Student: The target is Autophagy-related protein, from a eukaryote, and the binder is a nanobody, both numbered sequentially along the chains shown.
Target sequence: MARTSFKMEHDLEKRQSESARIRDKYPDRIPVIVEKAGKTDVPEIDKKKYLVPADLTVGQFVYVVRKRIKLSPEKAIFVFVKNTLPPTASLMSAIYEENKDEDGFLYMTYSGENTFGSA
Starting nanobody: EVQLQESGGGLVQAGGSLRLSCAASGRTFIILVMGWFRQAPGKEREFVAEIKLSGGKTYYADSVKGRFTISRDNAKNTVYLQMNSLKPEDTAVYYCAAREPFLFDFDYWGQGTQVTVSS

Predicted structure:
Amino acid sequence: MARTSFKMEHDLEKRQSESARIRDKYPDRIPVIVEKAGKTDVPEIDKKKYLVPADLTVGQFVYVVRKRIKLSPEKAIFVFVKNTLPPTASLMSAIYEENKDEDGFLYMTYSGENTFGSA
Amino acid sequence: EVQLQESGGGLVQAGGSLRLSCAASGRTFIILVMGWFRQAPGKEREFVAEIKLSGGKTYYADSVKGRFTISRDNAKNTVYLQMNSLKPEDTAVYYCAAREPFLFDFDYWGQGTQVTVSS
């Protein structure tokens, strides 16, 4: 069940250790956590942890998320970083460096609504 | 369903060589990352090597660099681990594993094949 956030499931030291190990092993990749925003009418994602090419654009990653949740073609999805919609043309590496958490992961939330933080 | 089947394990003297094979069958993913892990008695399972089927990029644990080579045959959906200059410390059950390209964790596992390196 995806109600429990990644931060609730794992303490800070373990999250820091995992992100550091992954960045060392895959320097051309970024570690991303994807979670569903509150109560929105889109499917739950089945996997939270992603290892994303640094040169992928935000728009390309949104497509990956869309495919992962098997969203109906007529429904929109919005992916937020710190409650803000990042530009789709931005590189994931640029978003990561500006927005990474203290634990070394980039956190992204998705919603069917263009309003962040809604529950 | 993805099924992974290892073969090629056995008993070998230190300094010798073995080649492990892993045949993948079942449900097809466009791009899989294939890898090898090993587990010695009383120890945690550890990463050995991985290869992207697309592009052929490889990664190795430091303990096996220069001695082990991972390779693939896309026509046969088979991944190989060539193990040279074997040491008693390489004794373990070797597991084939697979993950989807953008995921952190390996979710598909074989049954394992025993490799025993005698001094």
Where on the target does the nanobody sit?

Tutor: On a surface built from several elements. Helices supply target Glu18, Ile22, Lys25, Val64 and Arg68; strands supply Arg29, Pro31, Val32 and Lys49 to Pro53; loops add Tyr26, Lys47, Leu56 and Phe105. It mixes greasy patches with many positive charges. The nanobody meets it mostly through CDR3, with help from CDR2 and framework Phe47. Structures and outcomes here are all computed, not measured: each variant is judged by how a structure prediction model rates its interface.

Student: Trial 1 makes two CDR3 substitutions in the starting design, p.Phe102Tyr and p.Leu103Phe. How does the pair fare?

Tutor: It is predicted to be damaging, so the start remains the running best. There, binder Phe102 packs on target Pro53, Leu56 and Val64 and shares a backbone hydrogen bond with Leu51, while Leu103 packs on Lys47, Tyr50 and Arg68. Neither new residue is placed confidently. Tyr102 may bring an unwelcome hydroxyl to a greasy patch, but the pair can't say which change hurts.

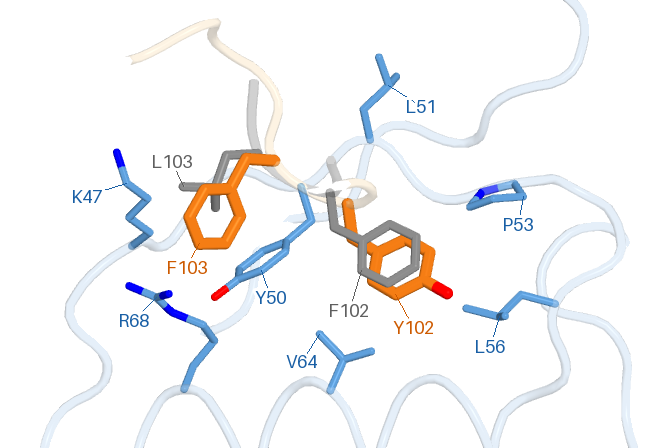
Close-up of p.Phe102Tyr and p.Leu103Phe, old side chains gray and new ones orange, with target Lys47, Tyr50, Leu51, Pro53, Leu56, Val64 and Arg68 in blue. Each close-up shows one of several predicted models, with close polar atoms joined by dashes; the text counts only contacts that most of the models share.

Student: Trial 2 tries p.Asp105Arg, also in CDR3. Does the reversed charge suit the site?

Tutor: No, the model expects it to be severely damaging, and the running best is unchanged. Asp105 forms a salt bridge with target Lys49, although it also lies near the like-charged Glu18. Arg105 has no confident position. The likely problem is that a positive side chain can't pair with Lys49 and would repel it.

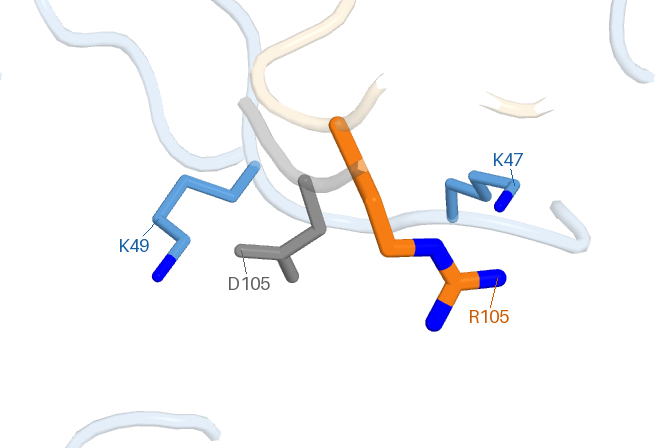
Close-up of p.Asp105Arg with target Lys47 and Lys49.

Student: Trial 3 joins p.Tyr59Ile in CDR2 with p.Arg99Tyr in CDR3. What is the verdict?

Tutor: Severely damaging, by prediction, and the pair is dropped. Tyr59 packs on target Tyr26, and Arg99 only grazes Tyr26 and Leu51. Both replacements are poorly resolved in the model. Ile59 gives up an aromatic ring that faces Tyr26, which may matter, but the two effects aren't separated.

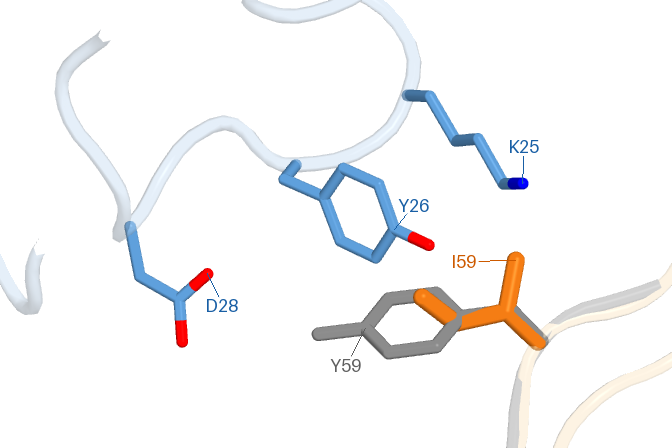
Close-up of p.Tyr59Ile, laid onto the earlier design's pose, with target Lys25, Tyr26 and Asp28.

Student: Trial 4 stays in CDR2 with p.Lys52Gln and p.Tyr59Met. Is that pair kept?

Tutor: Yes. It is predicted to be advantageous and becomes the running best. Lys52 starts close to target Arg29, a like charge; Gln52 makes no steady contact. Met59 still packs on Tyr26 and now reaches Lys25 too. Relief of repulsion and the wider packing are both plausible reasons, and this trial can't choose between them.

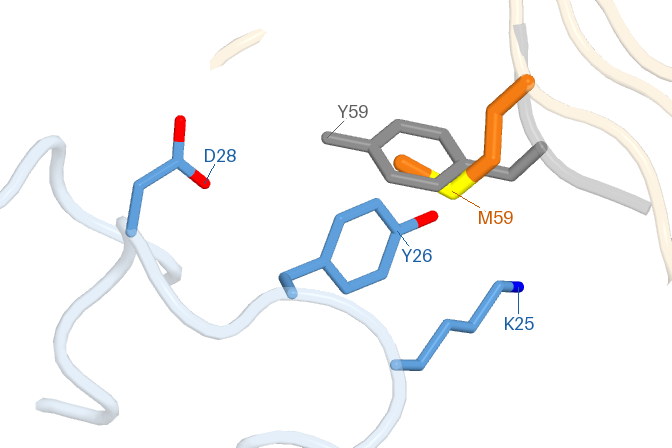
Close-up of p.Tyr59Met with target Lys25, Tyr26 and Asp28.

Student: Trial 5 puts p.Arg99Val and p.Phe104Trp into that design. What does the larger aromatic do in CDR3?

Tutor: Together, the substitutions are predicted to be severely damaging, so the running best stands. Phe104 packs on target Glu18, Ile22, Pro31, Lys49 and Phe105, and shares a backbone hydrogen bond with Lys49. Trp104 gains Tyr50 and Leu51 but loses Glu18 and that bond. Elsewhere, binder Phe47, Glu50 and Met59 lose packing on Lys25 or Tyr26. The bulkier ring may disturb the fit, though Val99 could contribute.

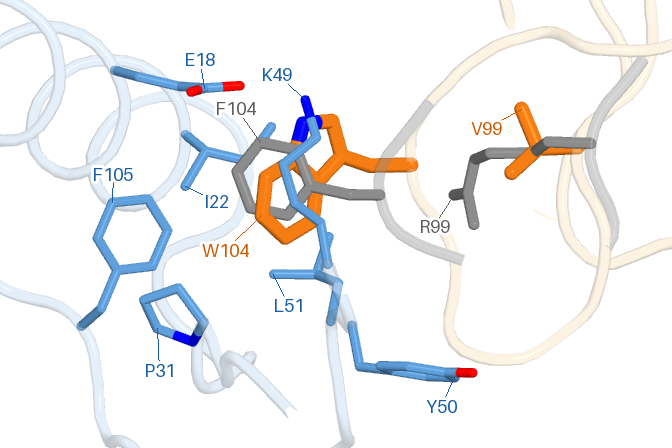
Close-up of p.Phe104Trp and p.Arg99Val with target Glu18, Ile22, Pro31, Lys49, Tyr50, Leu51 and Phe105.

Student: Trial 6 is a single CDR2 substitution, p.Glu50Val. Can a small nonpolar residue serve there?

Tutor: Apparently not: it is modelled as severely damaging, and Glu50 stays. In the running best, Glu50 hydrogen-bonds to target Tyr26 and packs on it. Val50 isn't confidently placed. Its side chain can neither hydrogen-bond nor carry a charge, a likely handicap beside Tyr26 and Lys25.

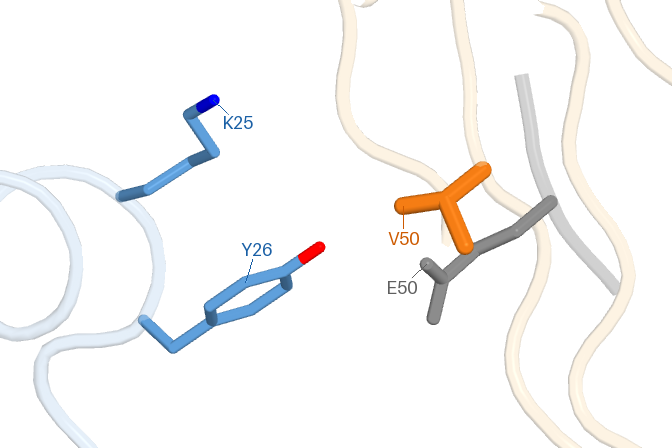
Close-up of p.Glu50Val with target Lys25 and Tyr26.

Student: Trial 7 pairs p.Pro101Ala with p.Leu103Phe in CDR3. What happens?

Tutor: The prediction is severely damaging, and neither is carried forward. Pro101 has only marginal contact with target Arg29 and Leu51, whereas Leu103 packs on Lys47, Tyr50 and Arg68. Neither replacement has a reliable position. Phe103 may be too bulky for Leu103's place, but Ala101 isn't ruled out as the cause.

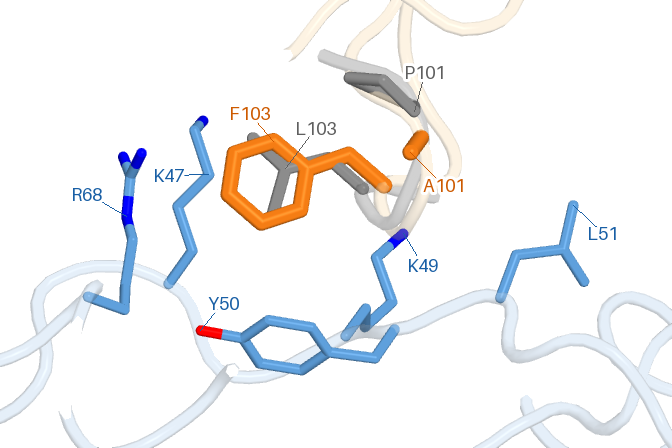
Close-up of p.Leu103Phe and p.Pro101Ala with target Lys47, Lys49, Tyr50, Leu51 and Arg68.

Student: Trial 8 tests p.Phe102Gln alone. Does a polar side chain work at this CDR3 position?

Tutor: It is predicted to be severely damaging, leaving the running best as it was. Gln102 keeps the backbone hydrogen bond with target Leu51 but loses all the packing on Pro53, Leu56 and Val64. Binder Phe47 and Glu50 also lose their packing on Lys25 and Tyr26. A polar side chain probably suits this greasy patch badly, and the backbone bond doesn't make up for it.

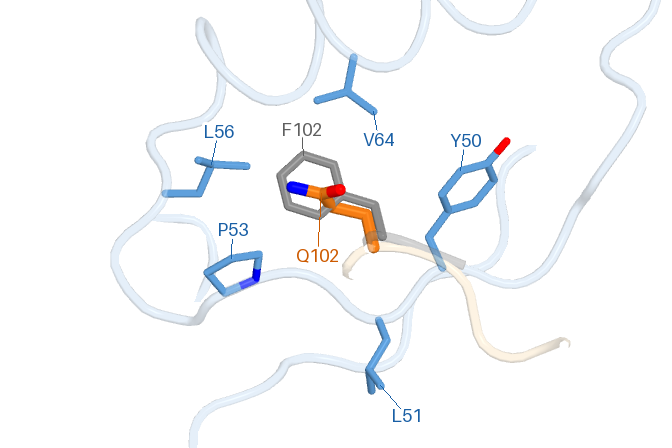
Close-up of p.Phe102Gln with target Tyr50, Leu51, Pro53, Leu56 and Val64.

Student: Trial 9 changes the CDR3 residues on either side of Phe102: p.Pro101Leu and p.Leu103Gly. Is that acceptable?

Tutor: The model calls it damaging, so both are set aside. Leu101 finds no steady contact. Gly103 gives up Leu103's packing on target Lys47, Tyr50 and Arg68, keeping only a faint touch on Leu51, and Phe104 loses its backbone bond with Lys49. Glycine has no side chain to pack, which probably contributes, but Leu101 is not cleared.

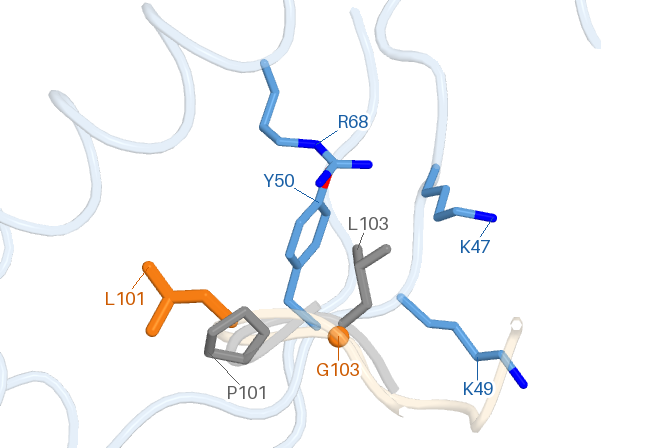
Close-up of p.Leu103Gly and p.Pro101Leu with target Lys47, Lys49, Tyr50 and Arg68.

Student: Trial 10 places two charges side by side in CDR3, p.Leu103Asp and p.Phe104Lys. How do they do?

Tutor: They are predicted to be severely damaging as a pair, and the running best holds. Two packing residues are replaced: Leu103 on target Lys47, Tyr50 and Arg68, and Phe104 on a pocket that includes Ile22, Pro31 and Phe105. Neither charged residue is confidently placed. Charge is likely a poor substitute for greasy packing, although the blame can't be divided.

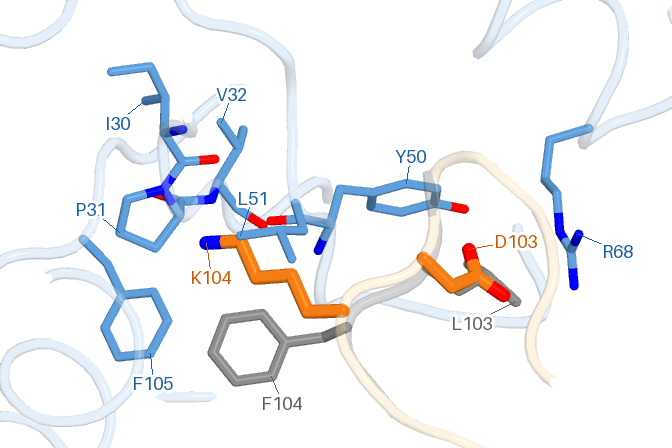
Close-up of p.Phe104Lys and p.Leu103Asp, laid onto the earlier design's pose, with target Ile30, Pro31, Val32, Tyr50, Leu51, Arg68 and Phe105.

Student: Trial 11 combines p.Phe102Tyr with p.Asp105Met, again in CDR3. What is the result?

Tutor: Severely damaging in the prediction; nothing is carried forward. Phe102 packs on target Pro53, Leu56 and Val64, and Asp105 has its salt bridge with Lys49. Both new residues lack a confident position. Met105 carries no charge to pair with Lys49, a probable loss, but Tyr102 may share the blame.

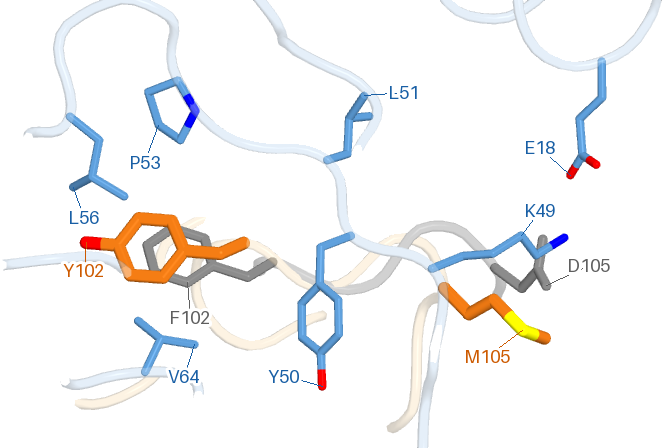
Close-up of p.Phe102Tyr and p.Asp105Met with target Glu18, Lys49, Tyr50, Leu51, Pro53, Leu56 and Val64.

Student: Trial 12 makes one CDR3 substitution, p.Phe104Met. Can this position do without its ring?

Tutor: It can: the change is predicted to be strongly advantageous, and Met104 joins the running best. It still packs on target Ile22, Pro31, Lys49 and Phe105, gains Tyr50, loses Glu18 and keeps the backbone bond with Lys49. Pro101 also gains a backbone hydrogen bond to Arg29. A slimmer, flexible, nonpolar chain may fit better here, but these modest contact changes don't fully explain so large a gain.

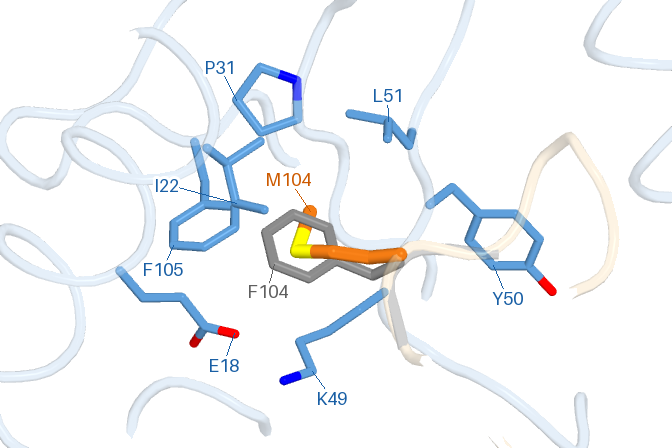
Close-up of p.Phe104Met with target Glu18, Ile22, Pro31, Lys49, Tyr50, Leu51 and Phe105.

Student: Trial 13 shortens an acid in CDR3: p.Glu100Asp. Does length matter?

Tutor: Little, it seems. The substitution is predicted to be tolerated, with no real change, so the running best keeps Glu100. Either acid forms a salt bridge with target Arg68, and the retained negative charge probably explains the similar result.

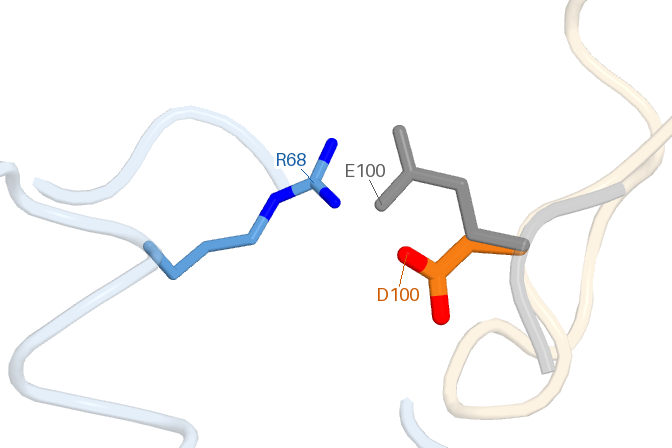
Close-up of p.Glu100Asp with target Arg68.

Student: Trial 14 brings p.Gln52Lys in CDR2, restoring the original residue, together with p.Pro101Gln in CDR3. Which way does it go?

Tutor: The pair is predicted to be advantageous, and it becomes the running best. The contacts don't explain why. Lys52 again sits near the like-charged target Arg29, Gln101 has no steady contact where Pro101 had a backbone bond to Arg29, and binder Lys57 and Arg99 lose polar contacts with Asp28 and Tyr26. The gain can't be assigned to either substitution.

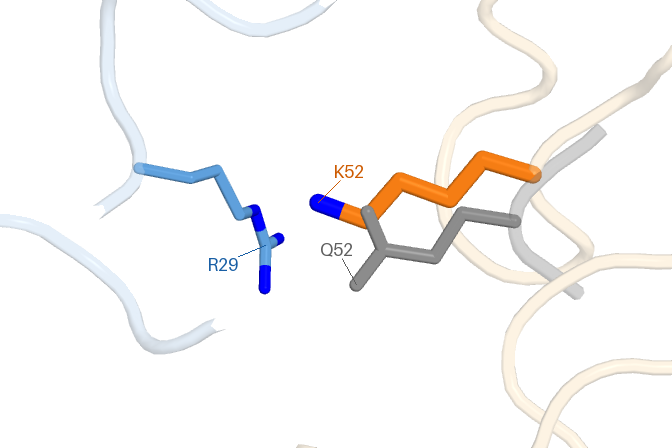
Close-up of p.Gln52Lys with target Arg29.

Student: Trial 15 puts a positive charge at a CDR3 position already discussed: p.Phe102Lys. Does it hold up?

Tutor: No, it is predicted to be severely damaging, and Phe102 remains. The packing on target Pro53, Leu56 and Val64 is no longer supported, since Lys102 has no confident position. A charged side chain is probably unwelcome against those nonpolar residues.

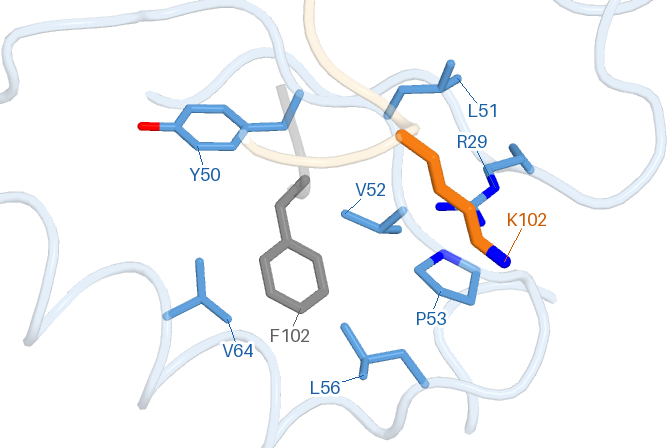
Close-up of p.Phe102Lys, laid onto the earlier design's pose, with target Arg29, Tyr50, Leu51, Val52, Pro53, Leu56 and Val64.

Student: Trial 16 reverses a charge near the end of CDR3 with p.Asp107Lys. What does the model say?

Tutor: Severely damaging, so the running best retains Asp107. That residue forms a salt bridge with target Lys47. Lys107 still packs on Lys47, but now sets positive against positive there and also lies close to Arg68. Repulsion is the likely reason.

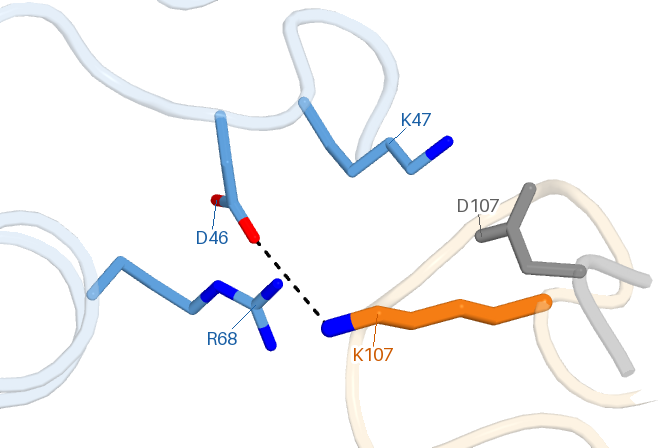
Close-up of p.Asp107Lys with target Asp46, Lys47 and Arg68.

Student: Trial 17 pairs p.Phe102Trp with p.Leu103Lys in CDR3. How does it turn out?

Tutor: The pair is predicted to be severely damaging and goes no further. The running best has Phe102 on target Pro53, Leu56 and Val64, and Leu103 on Lys47, Tyr50 and Arg68. Neither replacement is well placed. Lys103 would put a positive charge near Lys47 and Arg68, a plausible fault, but this trial alone can't clear Trp102.

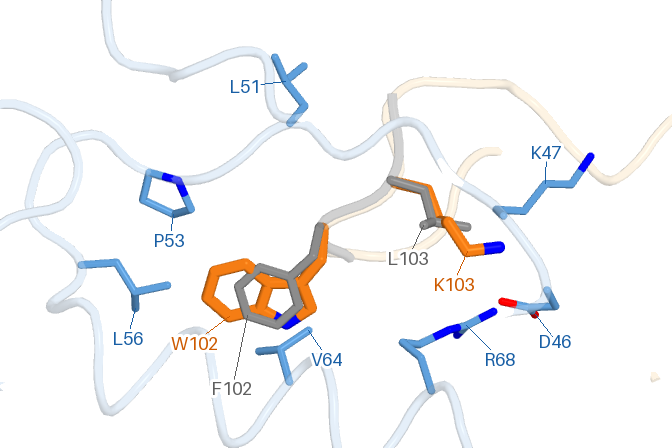
Close-up of p.Phe102Trp and p.Leu103Lys with target Asp46, Lys47, Leu51, Pro53, Leu56, Val64 and Arg68.

Student: Trial 18 combines p.Glu100Asp, already seen alone, with p.Phe102Trp. Do they work together?

Tutor: Not in the prediction, which is severely damaging; the running best is untouched. Yet the contacts look healthy. Asp100 keeps its salt bridge with target Arg68, and Trp102 keeps the Leu51 backbone bond and the packing on Pro53, Leu56 and Val64, adding Tyr50. These contacts leave the drop unexplained.

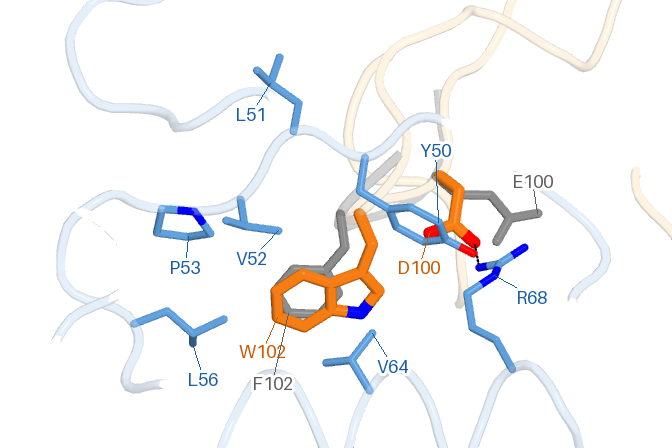
Close-up of p.Phe102Trp and p.Glu100Asp with target Tyr50, Leu51, Val52, Pro53, Leu56, Val64 and Arg68.

Student: Trial 19 isolates p.Phe102Trp. Is it at fault by itself?

Tutor: Alone, it is predicted to be tolerated, about level with the running best, which keeps Phe102. Trp102 preserves every listed contact with target Leu51, Pro53, Leu56 and Val64, probably because it is also a large, mostly nonpolar aromatic. The trouble in trial 18 therefore belongs to the combination, since each half is tolerated alone.

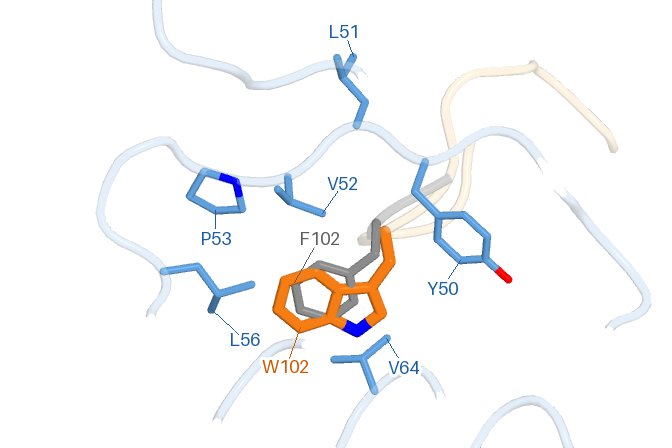
Close-up of p.Phe102Trp with target Tyr50, Leu51, Val52, Pro53, Leu56 and Val64.

Student: Which design is the overall best, then?

Tutor: The one from trial 14, predicted to be far better than the start. It differs by Met59, Gln101 and Met104; residue 52 is Lys again.
Final nanobody: EVQLQESGGGLVQAGGSLRLSCAASGRTFIILVMGWFRQAPGKEREFVAEIKLSGGKTMYADSVKGRFTISRDNAKNTVYLQMNSLKPEDTAVYYCAAREQFLMDFDYWGQGTQVTVSS

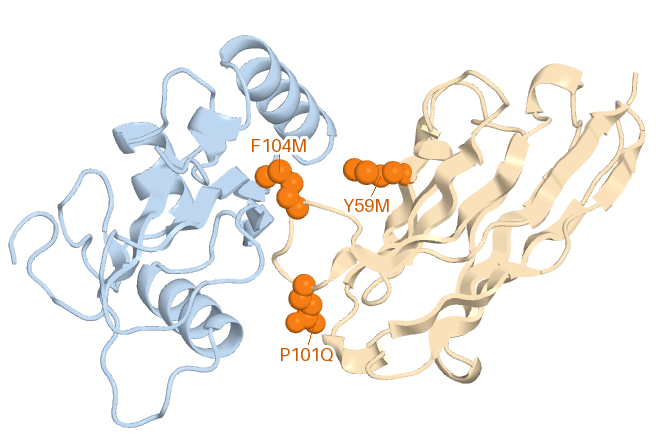
The whole final complex, with the target pale blue, the binder pale orange and the side chains that differ from the start as orange spheres.

Student: What does this target want from a binder?

Tutor: The predictions favor a greasy CDR3 centre flanked by acids. Position 102 needs a large aromatic to cover target Pro53, Leu56 and Val64: Phe and Trp serve, Gln and Lys fail alone, and Tyr appears only in losing pairs. Position 104 favors Met, slim and nonpolar, among Ile22, Pro31 and Phe105; Trp and Lys lose there, though always with a partner substitution. Leu103 is best kept, since Phe, Gly, Asp and Lys all sit in losing pairs, none tested alone.

Around that core, acids answer the target's positive charges: residue 100 for Arg68, Asp105 for Lys49 and Asp107 for Lys47. Avoid reversing the charge at 105 or 107. Asp can replace Glu100 alone, but not alongside Trp102.

In CDR2, keep Glu50 for Tyr26 and Lys25. Met59 looks favorable against the same two residues, though it arrives with Gln52, which the final design doesn't retain. Evidence at 99 and 101 comes only from pairs, so Gln101's benefit remains uncertain. And test combinations directly: two tolerated substitutions can still fail together.